# Nanobody substitutions against a PhoU domain-containing protein

The target is a PhoU domain-containing protein from Candidatus Berkelbacteria.

Target sequence: MTKERIIIESMASDLKRVCLGLERKSDKMAERFLAEAEKRRNEAVSIALPNYIKDILDKVSFLRNNIHQSRAAEDCLMYSVLLQNFARRK

Starting nanobody, numbered sequentially along the chain: QVQLVETGGGLVQAGGSLRLSCAASGNYEGIYIMGWFRQAPGKQRELVAAISSIISTLYADSVKGRFTISRDNTKGSVYLQMNSLKPEDTAVYYCAAAGGFFTESAFDYWGRGTQVTVSS

Predicted complex (target, then binder):
């Protein structure tokens, strides 16, 4: 409902799709949704957020450099779940 | 229902170590994330560390390099090794668990907490 909730939920959805793209070995899907997640991250930096959510924003900002690591898909999923749980607490 | 029980809290001198344990019971098979939150008097509860059922971890900046979270999925247990403790780490530490992709709620399951007190 709030603008802040929409931004965080959208980023969670984008990161889940990055995970799916990586699992399907679809570079186009992973890149498409990584770019969307980066946009949402940039929108979120001005929001008053708990420290662990700010840490996730930082991890998203470095995700492009780490995208080929074996853990990348699962990290995206973990971040997606944490972001979604935070946003829906409100 | 899932029930979480913390053990391992206590009083320790600054620079010391403690190991917290959290045991899950009940239908914990659907738990994706387990973690530790802490709450000092007059402050909001904050995430300390979280671990997925697979490989991912997340630590608060204030504890990185000092605390290590680990998990035994076969026992439904999570552990927090706390080294180089500081008085600022004094808080009640809560074990918490969250379901996987399809839950809409935050951390649904919470332990009662265990007191950690770090004296200078």

All structures and outcomes here are computational predictions, and none has been checked by experiment.

## Ser53 to Arg and Ile54 to Lys

In the nanobody's CDR2, Ser53 has no steady target contact, while Ile54 rests against target Glu74. With both substitutions, computed binding goes up, and this candidate becomes the incumbent, the design on which further substitutions are made.

Lys54 lies against target Arg71 and Glu74 and hydrogen-bonds to the Ser70 backbone and, through its own backbone, to Glu74. Arg53 only grazes Glu74. Positive charge may suit this acidic spot, but neither substitution can be credited alone.

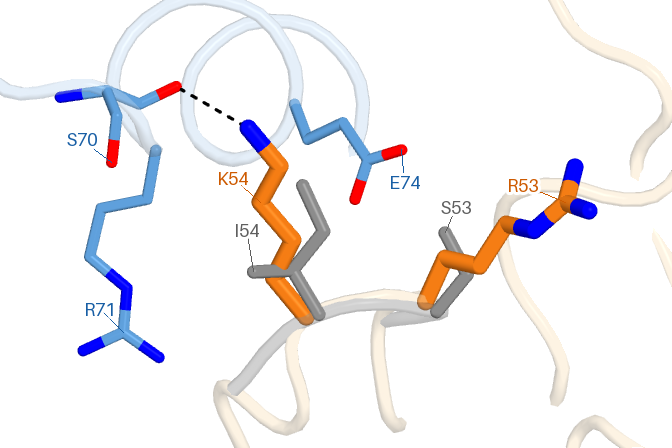
Ser53 to Arg and Ile54 to Lys near target Ser70, Arg71 and Glu74, with old side chains gray, new ones orange and target residues blue. In every panel, a dashed line is a polar contact in that particular model; only those that persist from model to model count as bonds in the text.

## Ser56 to Pro

The incumbent's Ser56, in CDR2, hydrogen-bonds to target Arg71 and Asp75. Computed binding goes down with proline, so serine stays. The ring touches target Glu74 and Met78 but makes neither bond, suggesting that nonpolar contact is a poor replacement for the hydroxyl.

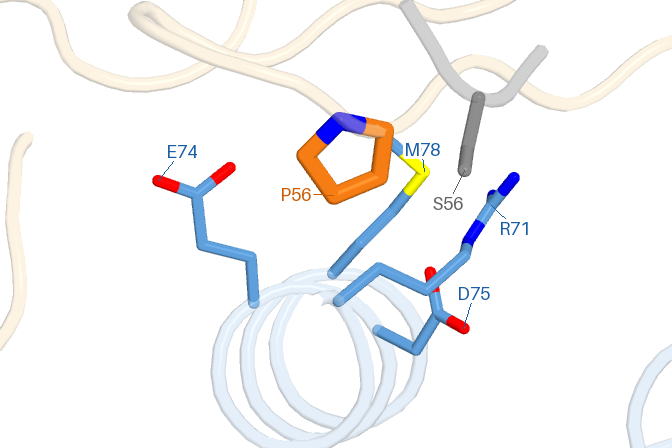
Ser56 to Pro, with target Arg71, Glu74, Asp75 and Met78.

## Ile55 to Tyr

Ile55 in CDR2 only brushes target Arg71. Tyrosine leaves computed binding about the same and is not kept. The larger ring finds no steady partner, so this position probably contributes little.

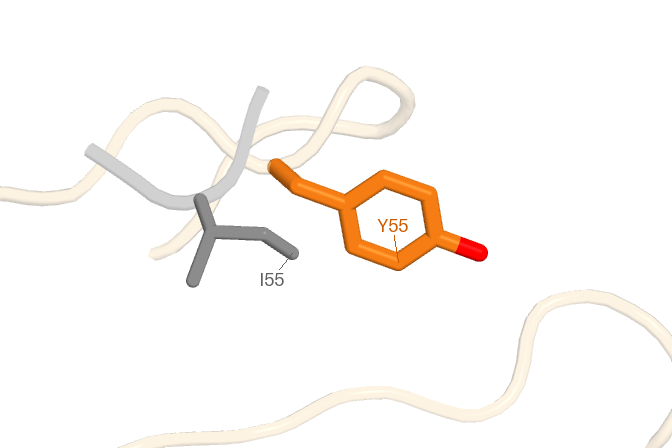
Ile55 to Tyr, with no target residue close enough to draw.

## Ile33 to Trp and Ile55 to Tyr

Ile33 in CDR1 sits against target Met78, while the binder's Ile55 skims target Arg71. Computed binding goes down sharply for this pair, and the incumbent stands. The candidate has no reliable modelled placement on the target. Since Tyr55 alone is neutral, suspicion falls on tryptophan, which may be too bulky here.

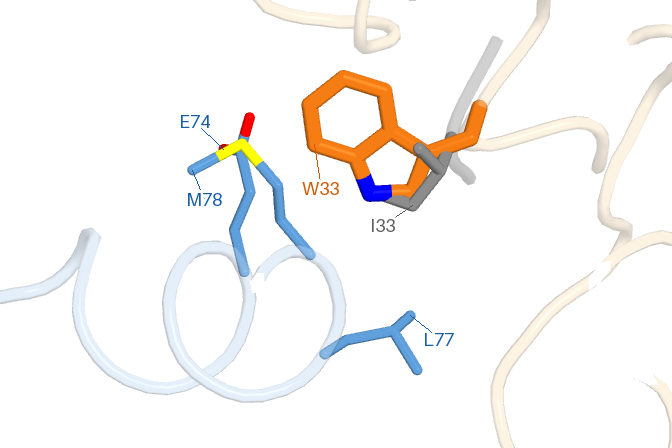
Ile33 to Trp, with target Glu74, Leu77 and Met78.

## Ser56 to Leu

Leucine replaces the binder serine that hydrogen-bonds to target Arg71 and Asp75. Computed binding goes down, and the substitution is dropped. Leu56 leans on target Arg71 and Met78, but its hydrocarbon side chain cannot form hydrogen bonds, the likely cost beside a charged group such as Asp75.

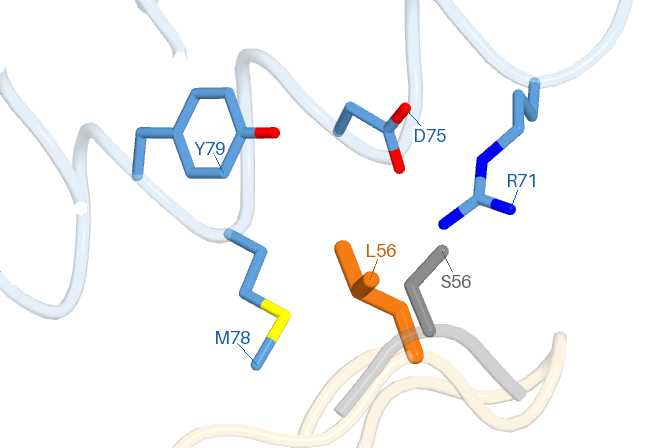
Ser56 to Leu, with target Arg71, Asp75, Met78 and Tyr79.

## Ile55 to Asn

This candidate puts a polar residue where the binder's Ile55 lightly touches target Arg71. Computed binding holds level, and isoleucine remains. Asn55 hydrogen-bonds to Arg71 through its backbone, which fits a position where side-chain identity matters little.

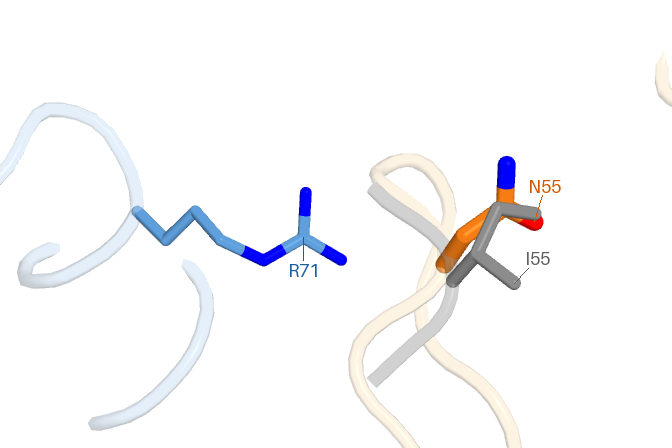
Ile55 to Asn beside target Arg71.

## Phe101 to Asp and Ala106 to Leu

In CDR3, Phe101 contacts target Cys19, Glu23 and Leu77, and Ala106 touches target Gln84. Together the substitutions send computed binding down, and neither is kept.

Asp101 has no steady contact, while Leu106 reaches target Arg88. Replacing a hydrophobic ring with a negative charge near Glu23 is a plausible cause, though this candidate does not separate the changes.

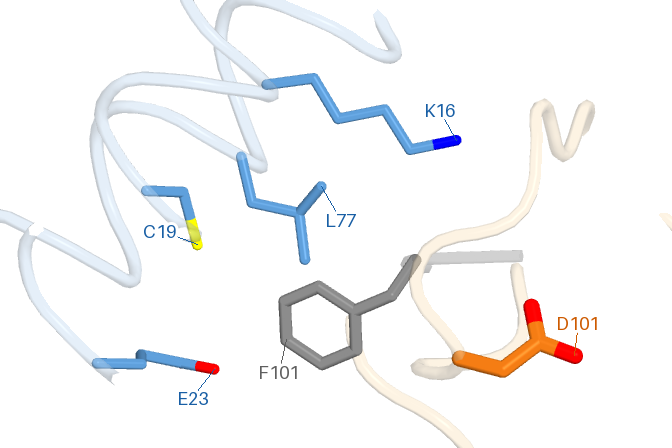
Phe101 to Asp, with target Lys16, Cys19, Glu23 and Leu77.

## Ala98 to Val

Ala98 in CDR3 touches target Val81. With valine, computed binding goes up, giving a new incumbent. Val98 meets the same partner, and its extra methyl groups probably fill the space more snugly. Elsewhere, the binder's Asp61 gains hydrogen bonds to the backbone of target Asn51 and Tyr52, which may also help.

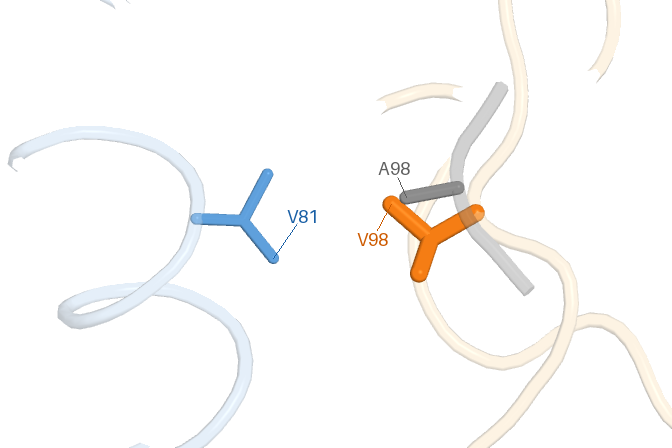
Ala98 to Val beside target Val81.

## Phe101 to Met and Ser105 to Trp

The incumbent's Phe101 contacts target Cys19, Glu23, Ala73, Glu74 and Leu77, and its backbone hydrogen-bonds to Lys16. Ser105, also in CDR3, hydrogen-bonds to target Ser80 and touches Val81. Computed binding goes down when both are replaced, so the pair is discarded.

Met101 retains only the Cys19, Glu23 and Leu77 contacts, and Trp105 lies against Lys16, to which the binder's Thr103 loses a backbone hydrogen bond. The large indole may disturb the loop, but either substitution could be responsible.

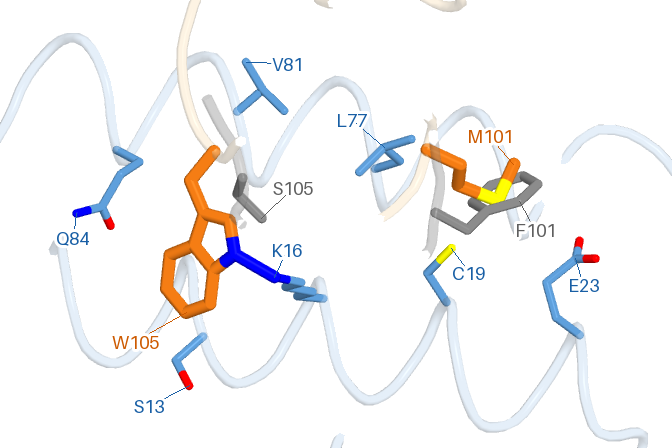
Phe101 to Met and Ser105 to Trp among target residues including Lys16, Cys19, Glu23, Leu77 and Val81.

## Phe101 to Ile

Here only the binder's Phe101 changes, at the patch around target Cys19, Glu23 and Leu77. Computed binding is essentially unchanged, and phenylalanine stays. Ile101 still reaches those residues, suggesting that a hydrophobic side chain suffices without being aromatic.

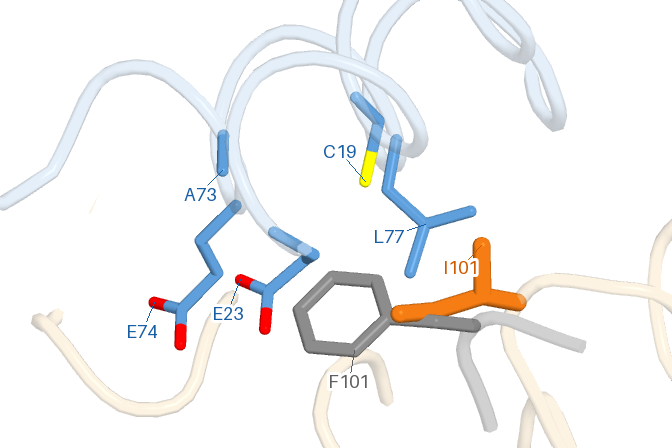
Phe101 to Ile, with target Cys19, Glu23, Ala73, Glu74 and Leu77.

## Ser56 to Asn and Phe107 to Leu

In the incumbent, Ser56 hydrogen-bonds to target Asp75, and Phe107 in CDR3 covers target Val81 and Leu82. This candidate's computed binding goes down, and it is set aside.

Asn56 keeps the Asp75 bond and also bonds to the backbone of target Arg71, whereas Leu107 merely grazes target Asn85. Lost hydrophobic contact may explain the drop, although an effect of asparagine cannot be excluded.

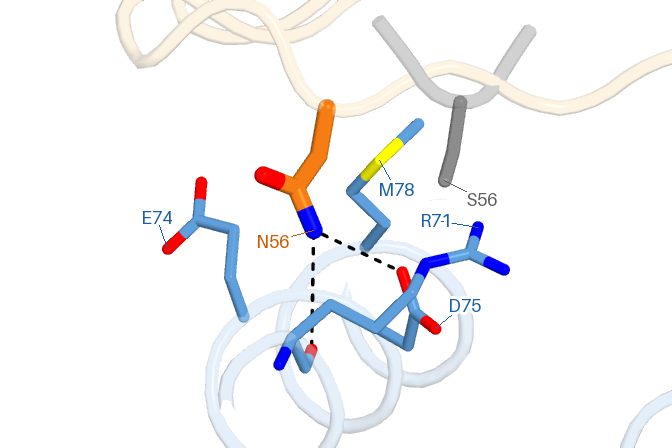
Ser56 to Asn, with target Arg71, Glu74, Asp75 and Met78.

## Phe102 to Leu

Phe102 in CDR3 rests on target Leu20. Leucine makes no clear difference to computed binding and is not adopted. It touches the same residue, so the smaller hydrophobic group seems adequate.

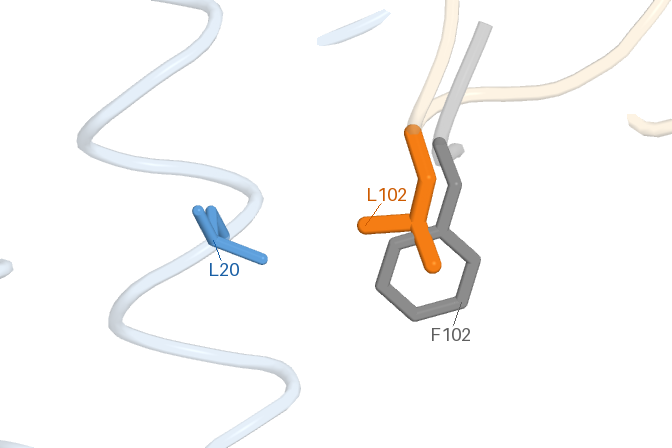
Phe102 to Leu beside target Leu20.

## Ser105 to Gly

Glycine removes the binder side chain that hydrogen-bonds to target Ser80 and touches Val81. Computed binding stays about level, and the incumbent keeps serine. Gly105 has no steady contact, implying that those interactions are dispensable.

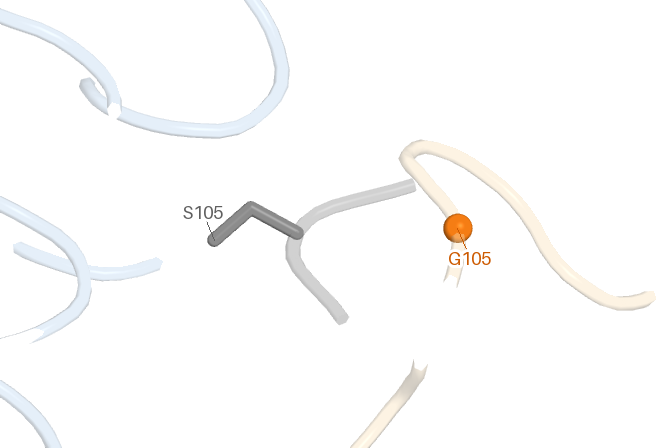
Ser105 to Gly, with no target residue near enough to show.

## Ile33 to Trp

The incumbent's Ile33 nestles against target Leu77 and Met78. With tryptophan as the only substitution, computed binding goes down steeply, so isoleucine stays. No trustworthy bound arrangement emerges. This isolates tryptophan as harmful, probably because its rigid rings cannot fit against the target helix.

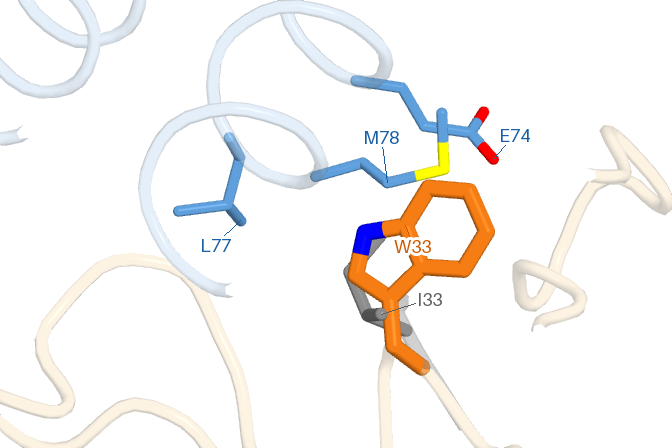
Ile33 to Trp alone, with target Glu74, Leu77 and Met78.

## Ser52 to Asn

Ser52 in CDR2 touches and hydrogen-bonds to target Glu74. Computed binding goes up with asparagine, and this candidate takes over as incumbent.

Asn52 hydrogen-bonds to target Asp75 instead and lies against Met78, so the longer amide appears to reach better partners. Farther away, the binder's Ile33 gains contact with target Val81, and its Glu104 forms a salt bridge with target Arg88.

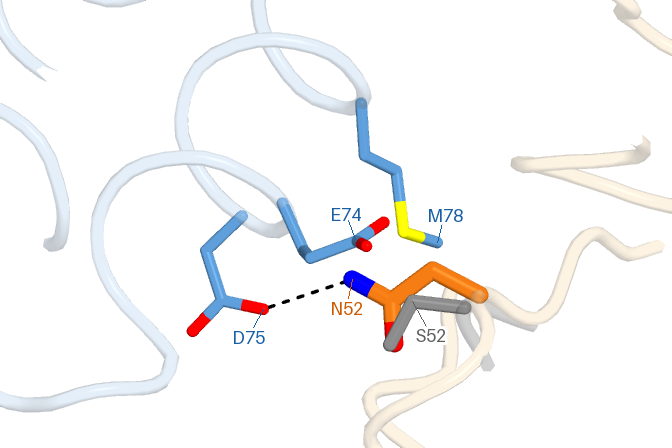
Ser52 to Asn, with target Glu74, Asp75 and Met78.

## Ala106 to Leu

Ala106 has no steady target contact in this incumbent. Computed binding is about the same with leucine, which is not retained. Leu106 reaches target Arg88 to no evident benefit. Its neutrality here points to Asp101 as the problem in the earlier pair, though the surrounding sequence differs.

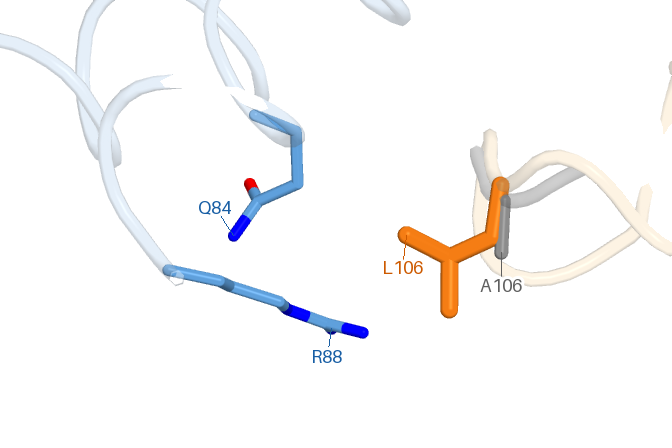
Ala106 to Leu, with target Gln84 and Arg88.

## Gly100 to Arg

Gly100 in CDR3 lacks a lasting target partner. Arginine leaves computed binding roughly where it is, and glycine stays. Arg100 finds no partner either, which likely explains the result, even though the binder's Phe102 gains a backbone hydrogen bond to target Lys16.

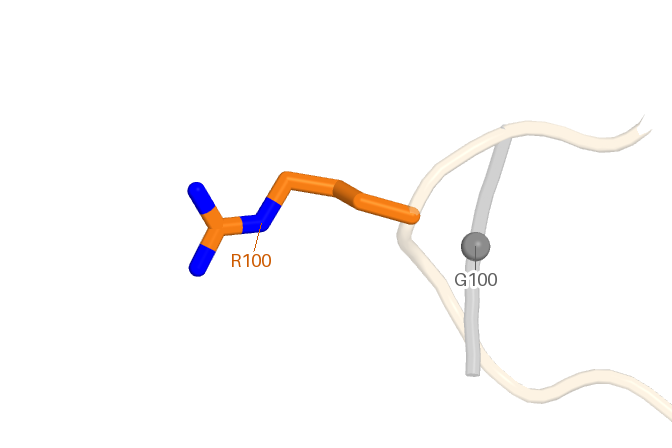
Gly100 to Arg, with no target residue within drawing range.

## The resulting design and what the predictions favor

The best design carries Ser52 to Asn, Ser53 to Arg, Ile54 to Lys and Ala98 to Val. Its computed binding is far above that of the starting nanobody, and its interface is predicted with confidence.

Final sequence: QVQLVETGGGLVQAGGSLRLSCAASGNYEGIYIMGWFRQAPGKQRELVAAINRKISTLYADSVKGRFTISRDNTKGSVYLQMNSLKPEDTAVYYCAAVGGFFTESAFDYWGRGTQVTVSS

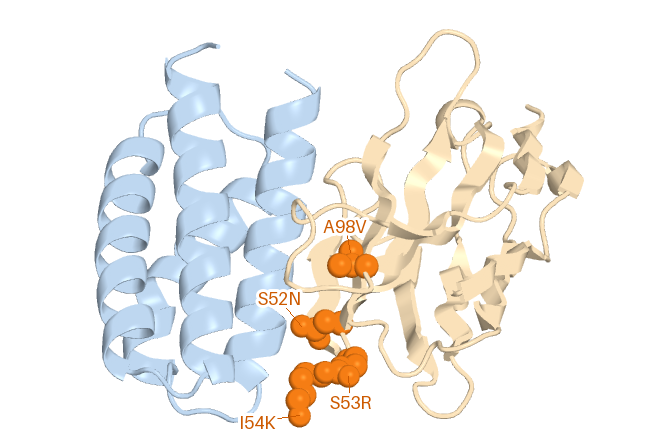
The whole final complex, with the target pale blue, the binder pale orange and the side chains that differ from the start as orange spheres.

Around target Arg71, Glu74 and Asp75, the predictions favor a polar CDR2. Asn52 and Ser56 supply hydrogen bonds, while Arg53 and Lys54, tested only together, bring positive charge, with Arg53 forming a salt bridge to Glu74 in the final model.

Along target Leu77, Met78, Val81 and Leu82, they favor hydrophobic side chains of fitting size: the binder's compact, branched Ile33 and Val98, and probably its Phe107. Toward target Cys19 and Leu20, binder positions 101 and 102 accept either phenylalanine or an aliphatic group (isoleucine and leucine, respectively).

The predictions disfavor tryptophan at binder position 33 most strongly, along with nonpolar replacements for Ser56 and probably an acidic residue at 101. The single substitutions tried at binder positions 55, 100, 105 and 106 offer no computed gain.